Student: The target is Sm protein F from fungi: MSFAPLNPRPMLQDLVSRTVLVRLKWGEVEYKGTLVSVDSYMNLQLSGTEEYIADKPTGSLGQVLIRCNNVLWVRGADEGKDADAAMTG

The starting nanobody, numbered sequentially along its chain, is: QVQLVESGGGLVQAGGSLRLSCAASGRTSSIKDYAWFRQAPGKEREFVAAVDSSGGTDYADSVKGRFTISRDNAKNTVFLQMNSLKPEDTAVYYCAALADERDSGGYVIKFYWGQGTQVTVSS

The two are predicted to dock like this:
């Protein structure tokens, strides 16, 4: 019996309220914005979202819903504060 | 890179059971969570079950008590035991893995999906 509630998205929940960078599987598209929620389908809702295509800024989109099946990866992007200490090479 | 391959789907009568398997290969040590999702015709992909690296589990309300997720870390395999199947369980079932990959660029969460296995429950 588990006494701790477990969410299949705990890694993503740690990023909620943080600025993230989300890379899509297609089109060299990235979104940078605040992760406001992760729903039961693992879809990501961002606010204050900036779009980049092929590393070039292409616009501000406000609120964006990103379907989980389009996501390649997500990383933290708070003010350049990536998780940096363990990976200094 | 992680590759996920599902197996074990098929046609089953209502009330029956199936056991799905998902074999992970590649850089499997970075996988923290496995999950099963499903997508019925005309519907969005929905969460079914997940298991974390400590063996903790979570289930959608619609499958609690009927489905059991488990993992075998030595074989990098996750399973979904589906009992008391109903026609509304008919869907393509997808294995998913979330990997915590840390390299010189810092933390990144990678999403990996299998190609899916069809489960059809006839009444």
């Amino acid at each position: 019996m588990s006494f701790a509630p477990l969410n299949p998205r705990p890694m993503l929940q740690d990023l909620v309220s943080r600025t993230v960078l989300v890379r899509l599987k297609w089109g060299e598209v990235e979104y940078k914005g605040t992760l406001v929620s992760v729903d039961s389908y693992m879809n990501l809702q961002l606010s204050g979202t900036e779009e980049y295509i092929a590393d070039k800024p292409t616009g501000s989109l406000g609120q964006v819903l990103i379907r989980c099946n389009n996501v390649l990866w997500v990383r933290g992007a708070d003010e350049g504060k990536d998780a940096d200490a363990a990976m200094t090479g | 890179q992680v590759q996920l391959v599902e197996s074990g789907g098929g046609l089953v009568q209502a009330g029956g059971s199936l056991r799905l398997s998902c074999a992970a290969s590649g850089r499997t040590s970075s996988i923290k969570d496995y999950a099963w999702f499903r997508q019925a015709p005309g519907k969005e992909r929905e969460f079914v079950a997940a298991v974390d690296s400590s063996g903790g589990t979570d289930y959608a309300d619609s499958v609690k008590g009927r489905f059991t997720i488990s993992r075998d870390n030595a074989k990098n395999t996750v399973f979904l035991q589906m009992n008391s199947l109903k026609p509304e369980d008919t869907a393509v079932y997808y294995c998913a893995a979330l990997a915590d990959e840390r390299d010189s660029g810092g933390y990144v969460i990678k999403f990996y999906w299998g190609q899916g296995t069809q489960v059809t429950v006839s009444s």

All structures and effects discussed come from a prediction model and may not reflect real binding.

Does K110L, in the binder's CDR3, improve or worsen binding?

Tutor: It is predicted to worsen it. K110 lies against the target's W73, and with leucine there the model cannot place the binder reliably, so no new contacts explain the loss. The starting design remains our reference, the best so far.

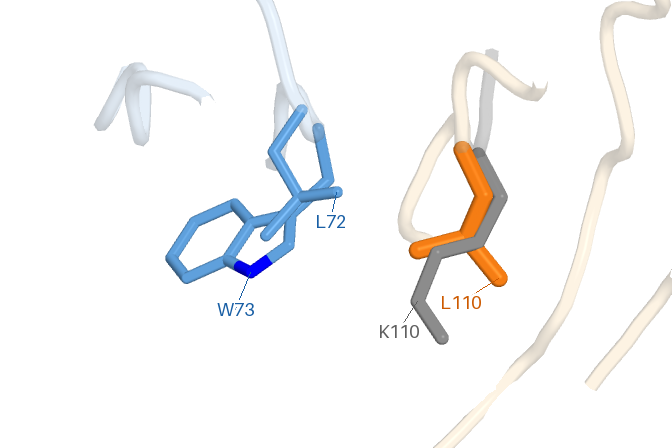
K110L near target L72 and W73, with the old side chain gray, the new one orange and target residues blue. These views use one predicted model apiece and draw its polar contacts as dashes; only those that persist from model to model count as bonds in the text.

Student: Give a verdict on D33K in CDR1: tighter, looser or the same?

Tutor: Tighter, by prediction. D33 only grazes the target's P8, P10 and M11, and the lysine finds no lasting partner. The binder shifts position, but no direct contact accounts for the gain. This candidate becomes the reference.

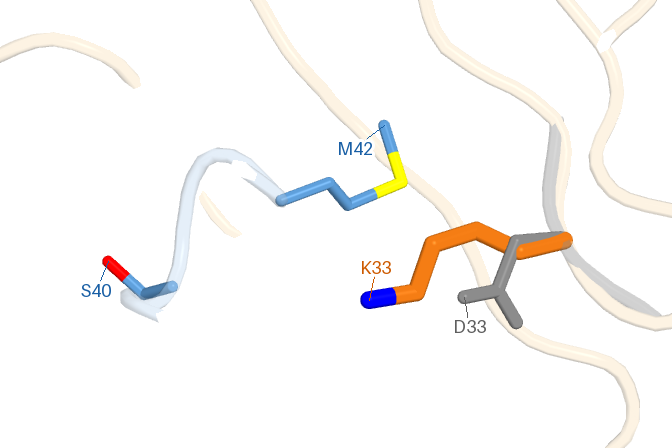
D33K near target S40 and M42, with the old binder overlaid on the new pose.

Student: Are G105R and Y107R together a gain or a loss?

Tutor: A large predicted gain. In CDR3, G105 and Y107 hardly reach the target's R75, and Y107 also skims its D84. Now R107 forms a salt bridge with target D14, while R105 rests against R75 despite their like charges. Long side chains may bridge gaps here, though neither mutation can take sole credit. Both are carried forward.

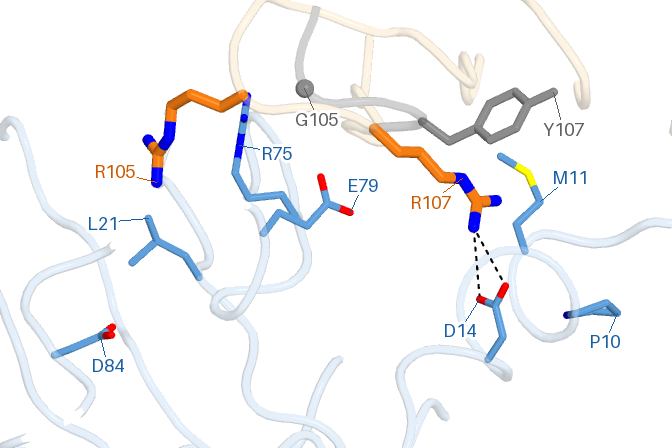
G105R and Y107R, with target residues including D14 and R75.

Student: Rate K110R as a modification.

Tutor: Most likely neutral for predicted binding. In this reference, K110 just brushes the target's L72 and W73. Arginine sits more fully on W73 but brings its positive charge near target R75, and the effects may cancel. Lysine stays.

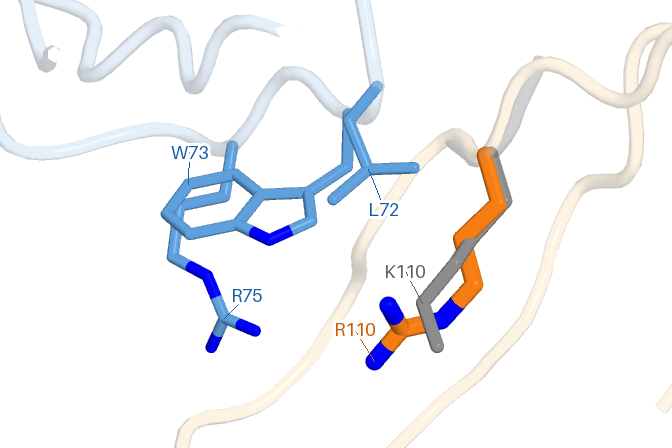
K110R beside target L72, W73 and R75.

Student: After G55S and D100S, how well does the binder bind?

Tutor: Less well, the model suggests. Position 55 in CDR2 has no consistent target contact with either residue. In CDR3, D100 leans on the target's M11, which the shorter serine scarcely reaches. That could be the cost, although an indirect effect of losing the flexible glycine is also possible. Neither is kept.

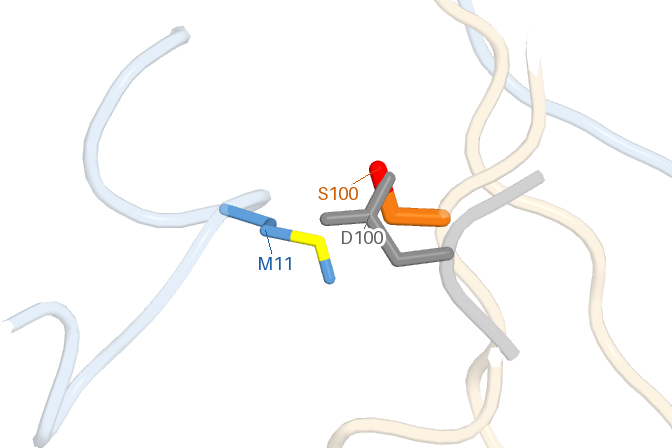
D100S next to target M11.

Student: Do D52S and V108S improve or worsen binding?

Tutor: They worsen predicted binding greatly, leaving no dependable pose. D52 in CDR2 has no stable contact to lose, whereas V108 in CDR3 nestles against the target's W73 and R75. Replacing that nonpolar branch with a small polar group is the likelier cause, but the pair cannot be separated. The reference stands.

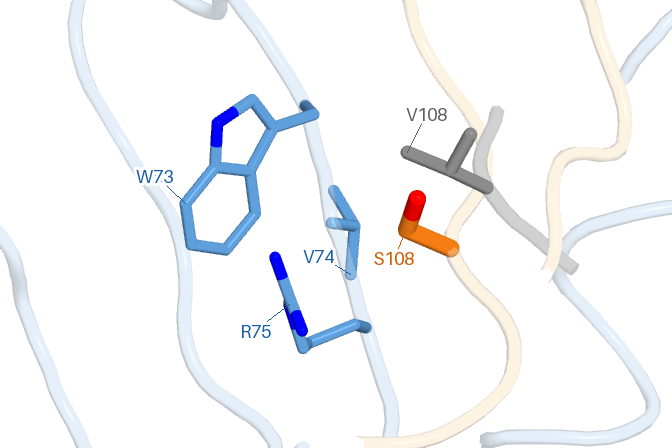
V108S beside target W73, V74 and R75.

Student: What is the verdict on I109N: tighter, looser or the same?

Tutor: Much looser, as modelled. I109 in CDR3 pairs its backbone with the target's V74 and sets its side chain against helix residues M11 and L12. Asparagine keeps the pairing and adds a hydrogen bond to the V74 backbone, but gives up that packing. The pose moves, and the binder's K32, L98 and W113 lose contacts while E44 and F111 gain others. An extra hydrogen bond apparently cannot replace hydrophobic packing here, so I109N is dropped.

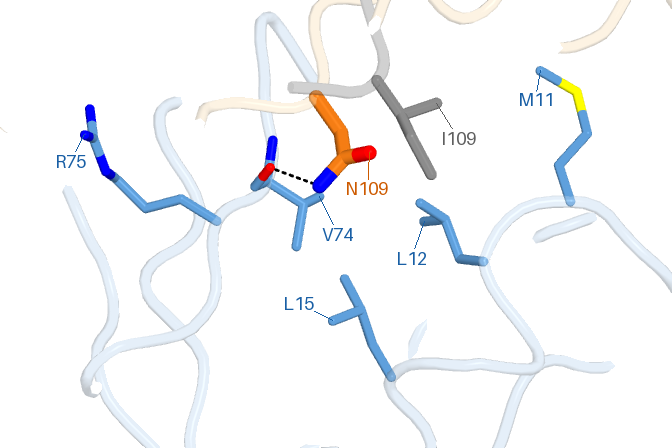
I109N among target M11, L12, L15, V74 and R75.

Student: Is K32H with I109V a gain or a loss?

Tutor: A gain, going by the prediction. In CDR1, K32 touches the target's M11, while histidine lies on P10 instead. Valine is smaller than isoleucine but still hydrophobic, and preserves the M11 and L12 packing and the V74 backbone bond. As the binder resettles, its D100 hydrogen-bonds to the M11 backbone, R107 meets M11 as L98 leaves it, and A35 reaches target M42. Credit belongs to the pair, which joins the reference.

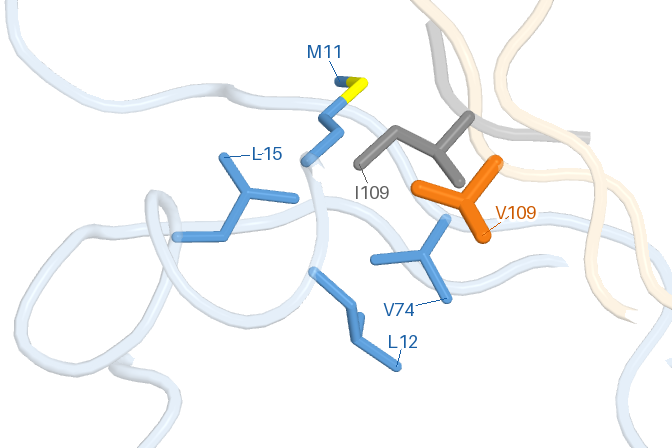
I109V against target M11, L12, L15 and V74.

Student: How would you rate D103H with V109I?

Tutor: Very harmful, by prediction. D103 in CDR3 forms a salt bridge with the target's R75, whereas histidine merely grazes W73. Isoleucine keeps valine's contacts. The pose shifts, the binder's R105 finds salt bridges with target E30 and D55, near the like-charged R23, and its H32, K33 and A35 lose their hold on P10 and M42. The broken R75 bridge is a plausible cause, though not an isolated one. Both mutations are discarded.

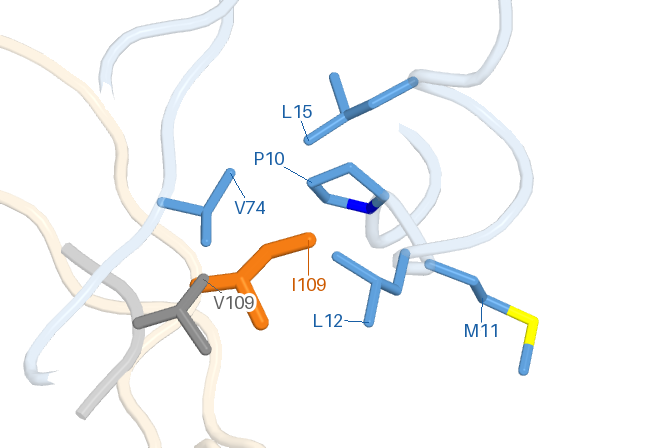
V109I among target P10, M11, L12, L15 and V74.

Student: How well does it bind after L98I and D103Y?

Tutor: It is expected to bind far less well. At CDR3 position 98, isoleucine contacts the target's M42 as leucine does. Tyrosine, however, trades the R75 salt bridge for glancing contact with target A83 and M87. The binder's R105 also leaves R75 for D82, and its F111 comes off V74. Again a large loss accompanies removal of the negative charge at 103. The reference is unchanged.

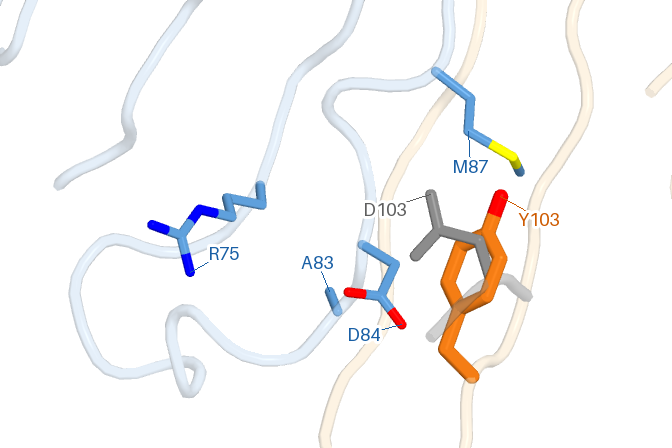
D103Y with target R75, A83, D84 and M87.

Student: Does A96F improve or worsen binding?

Tutor: The model says it improves it. A96, at the base of CDR3, makes no steady contact, while phenylalanine reaches the target's M42 and C68, presumably filling hydrophobic space that alanine leaves empty. In the binder's framework, R45 gains a hydrogen bond to target N69 and F47 meets M42, although K33 and A35 leave M42 and F37 leaves C68. F96 enters the reference.

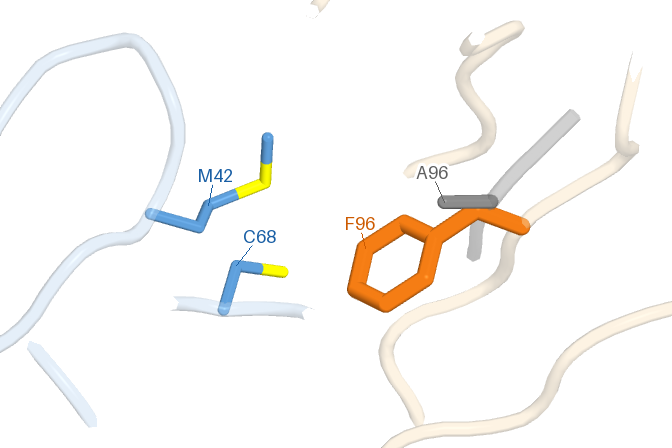
A96F facing target M42 and C68.

Student: And R105I: tighter, looser or the same?

Tutor: About the same, as computed. Isoleucine still lies on the target's R75, without the like charge, and the binder's R107 gains a salt bridge and other contacts with target E79. These bring no clear benefit, which suggests that position 105 need not be charged. Arginine stays.

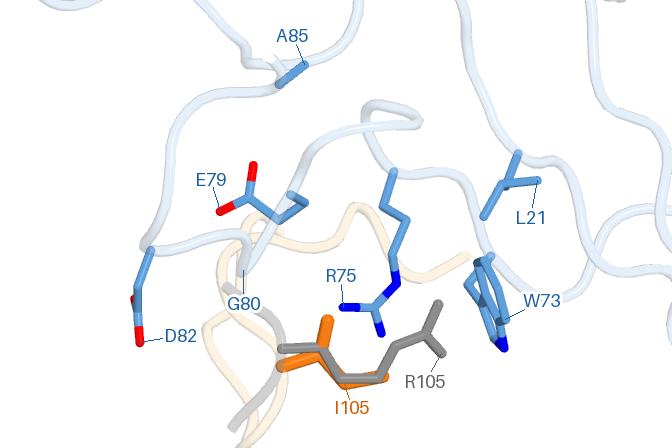
R105I with target residues including W73, R75 and E79.

Student: Is D100L with R105S a gain or a loss?

Tutor: A predicted loss. Leucine still touches the target's M11, but its side chain cannot make aspartate's hydrogen bond to that backbone. Serine only skims R75. The binder's H32 and R107 also let go of P10 and M11, though F111 picks up L12. Either mutation could be responsible, and neither is retained.

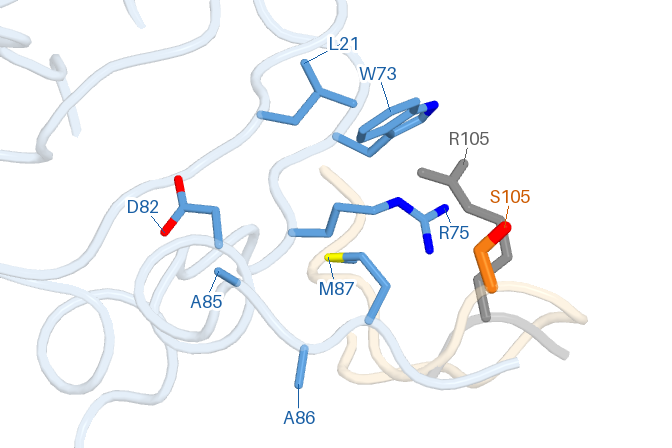
R105S with target residues including L21, W73 and R75.

Student: Rate the combination of R107V and K110L.

Tutor: Harmful, the prediction suggests. V107 still contacts the target's M11 and L110 still contacts W73, while the binder's F37 regains C68, so the contacts do not explain it. Two positive charges disappear, and K110L also fares badly alone in the starting design, but the blame cannot be assigned. The reference holds.

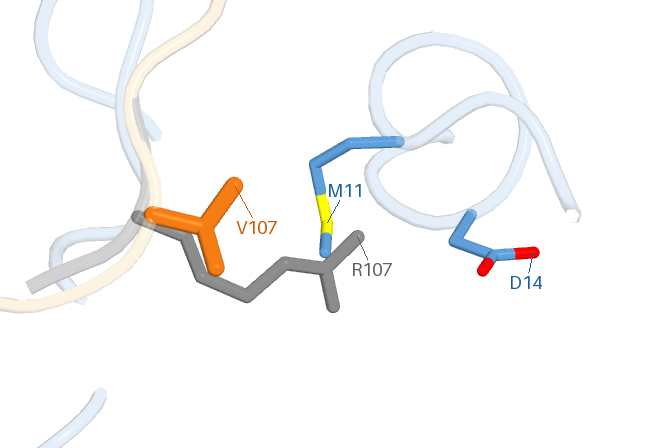
R107V near target M11 and D14.

Student: After R107L and V109L, how well does it bind?

Tutor: Much less well, according to the model. L107 contacts the target's P10 instead of M11. L109 keeps L12 and the V74 backbone bond but also loses M11. Elsewhere the binder's H32 leaves P10, L98 leaves M42, and R45 loses its hydrogen bond to N69. Shape may matter as much as hydrophobicity beside this helix. Neither goes forward.

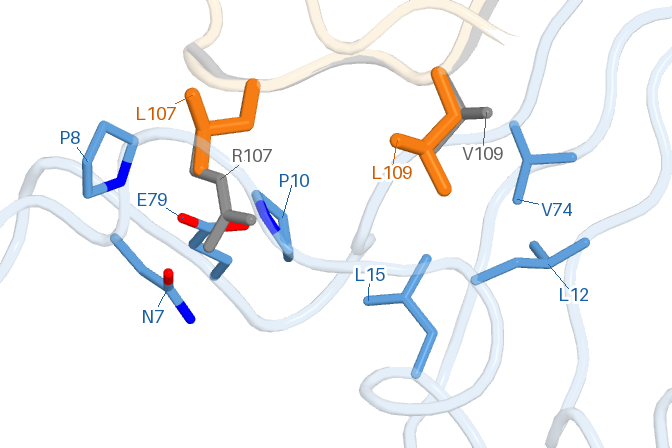
R107L and V109L with target residues including P10, L12 and V74.

Student: Does R105V improve or worsen binding?

Tutor: Neither; it looks neutral in the prediction. Valine, like isoleucine, maintains contact with the target's R75 without the charge. The binder's R107 reaches target E79 and K33 returns to M42, to little net effect. Position 105 seems tolerant of side chains that can rest on R75. The reference keeps arginine.

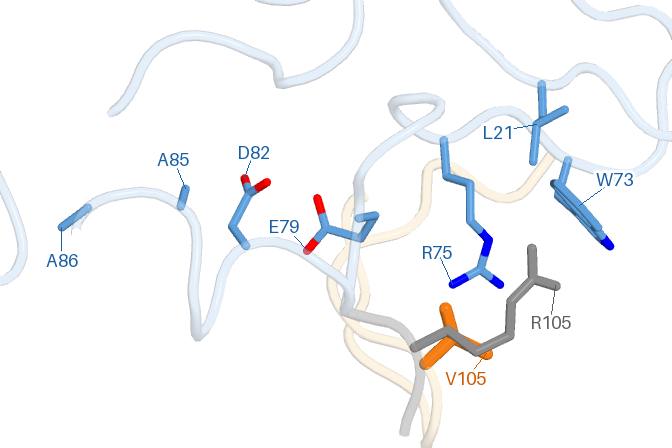
R105V with target residues including W73, R75 and E79.

Student: Your verdict on D100F with V109I?

Tutor: Looser, by prediction. Phenylalanine lies on the target's R9 and P10, giving up aspartate's packing and hydrogen bond at M11. I109 holds L12 and the V74 backbone but misses M11, which the binder's R107 also leaves. Its H32 loses P10, while F37 gains Y41. The weakened grip on M11 may explain the result, and both mutations are set aside.

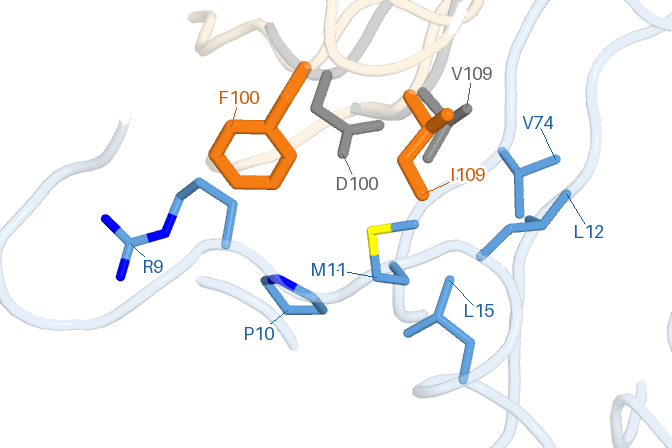
D100F and V109I with target R9, P10, M11, L12, L15 and V74.

Student: Is K110V a gain or a loss?

Tutor: Seemingly a wash for predicted binding. Lysine rests on the target's W73, whereas valine only brushes L72 and W73, and the binder's L98 slips off M42. So neither the charge nor close W73 contact appears essential at 110, leaving leucine's poor showing unexplained. Lysine is kept.

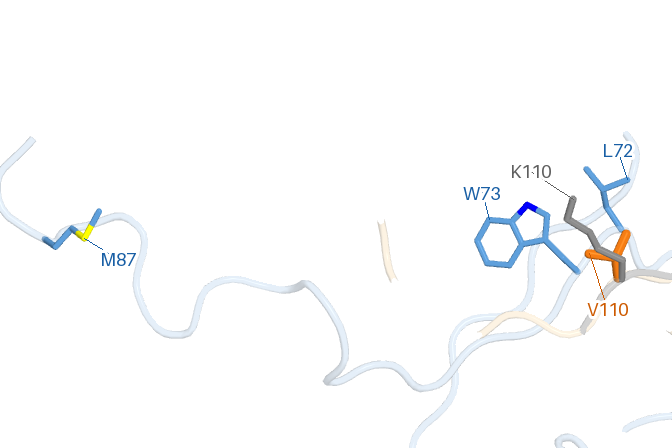
K110V near target L72, W73 and M87.

Student: How do you rate S54Y with D103Q?

Tutor: Harmful to modelled binding. S54 in CDR2 hardly meets the target's N7, while tyrosine lies against it and hydrogen-bonds to its backbone. But uncharged glutamine at 103 loses the R75 salt bridge and finds no regular partner. That loss may outweigh the new contacts, so the reference stays.

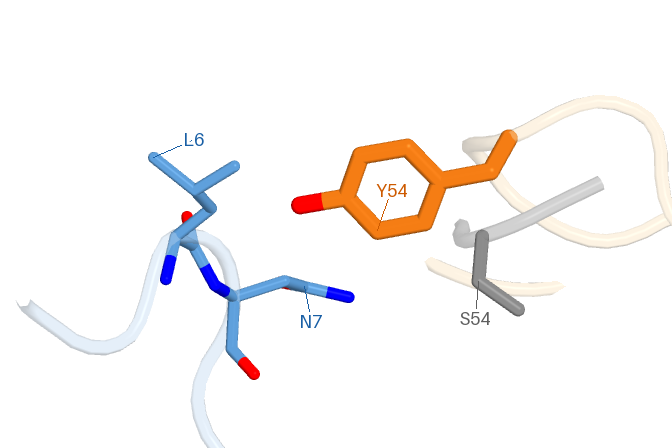
S54Y beside target L6 and N7.

Student: Which design is best overall?

Tutor: The one combining K32H, D33K, A96F, G105R, Y107R and I109V. It is predicted to bind far better than the starting nanobody, with a confidently modelled interface.

Its sequence is: QVQLVESGGGLVQAGGSLRLSCAASGRTSSIHKYAWFRQAPGKEREFVAAVDSSGGTDYADSVKGRFTISRDNAKNTVFLQMNSLKPEDTAVYYCFALADERDSRGRVVKFYWGQGTQVTVSS

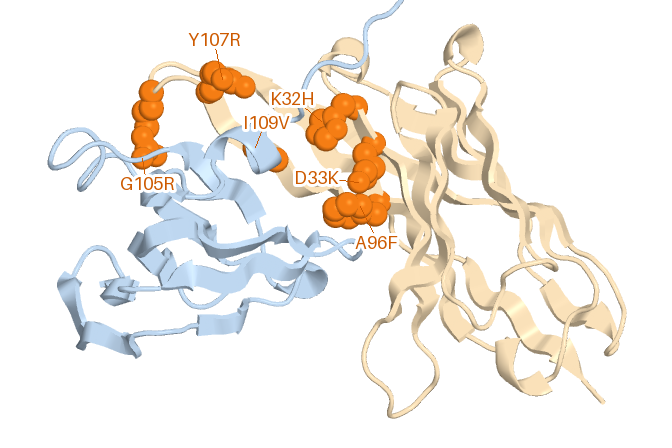
The final complex, with the target pale blue, the binder pale orange and side chains that differ from the start as orange spheres.

Student: What does this target want from a binder?

Tutor: The predictions favor a CDR3 that pairs with the target's strand, with binder V109 and F111 bonding backbone to backbone with V74 and L72. They also favor hydrophobic side chains along it: valine at 108 against W73 and R75, a compact branched residue at 109 against M11 and L12, and phenylalanine at 111 against C68, V71 and V74. An aromatic at 96 covers the target's M42 and C68, with binder F37, F47, L98 and W113 packing on the same patch.

Around that core, they favor aspartate at 103 facing target R75 and aspartate at 100 bonding to the M11 backbone. Every candidate replacing either fares worse, though always with a second mutation present. The same caveat applies to R107 beside M11. H32 on P10 and K33 also belong to the favored design, though the benefit of K33 is unexplained.

Position 105 tolerates arginine, isoleucine or valine, and 110 tolerates lysine, arginine or valine. The predictions argue against asparagine at 109 and leucine at 110 and, less directly, against serine at 108, leucine at 109, or giving up either aspartate for extra bulk.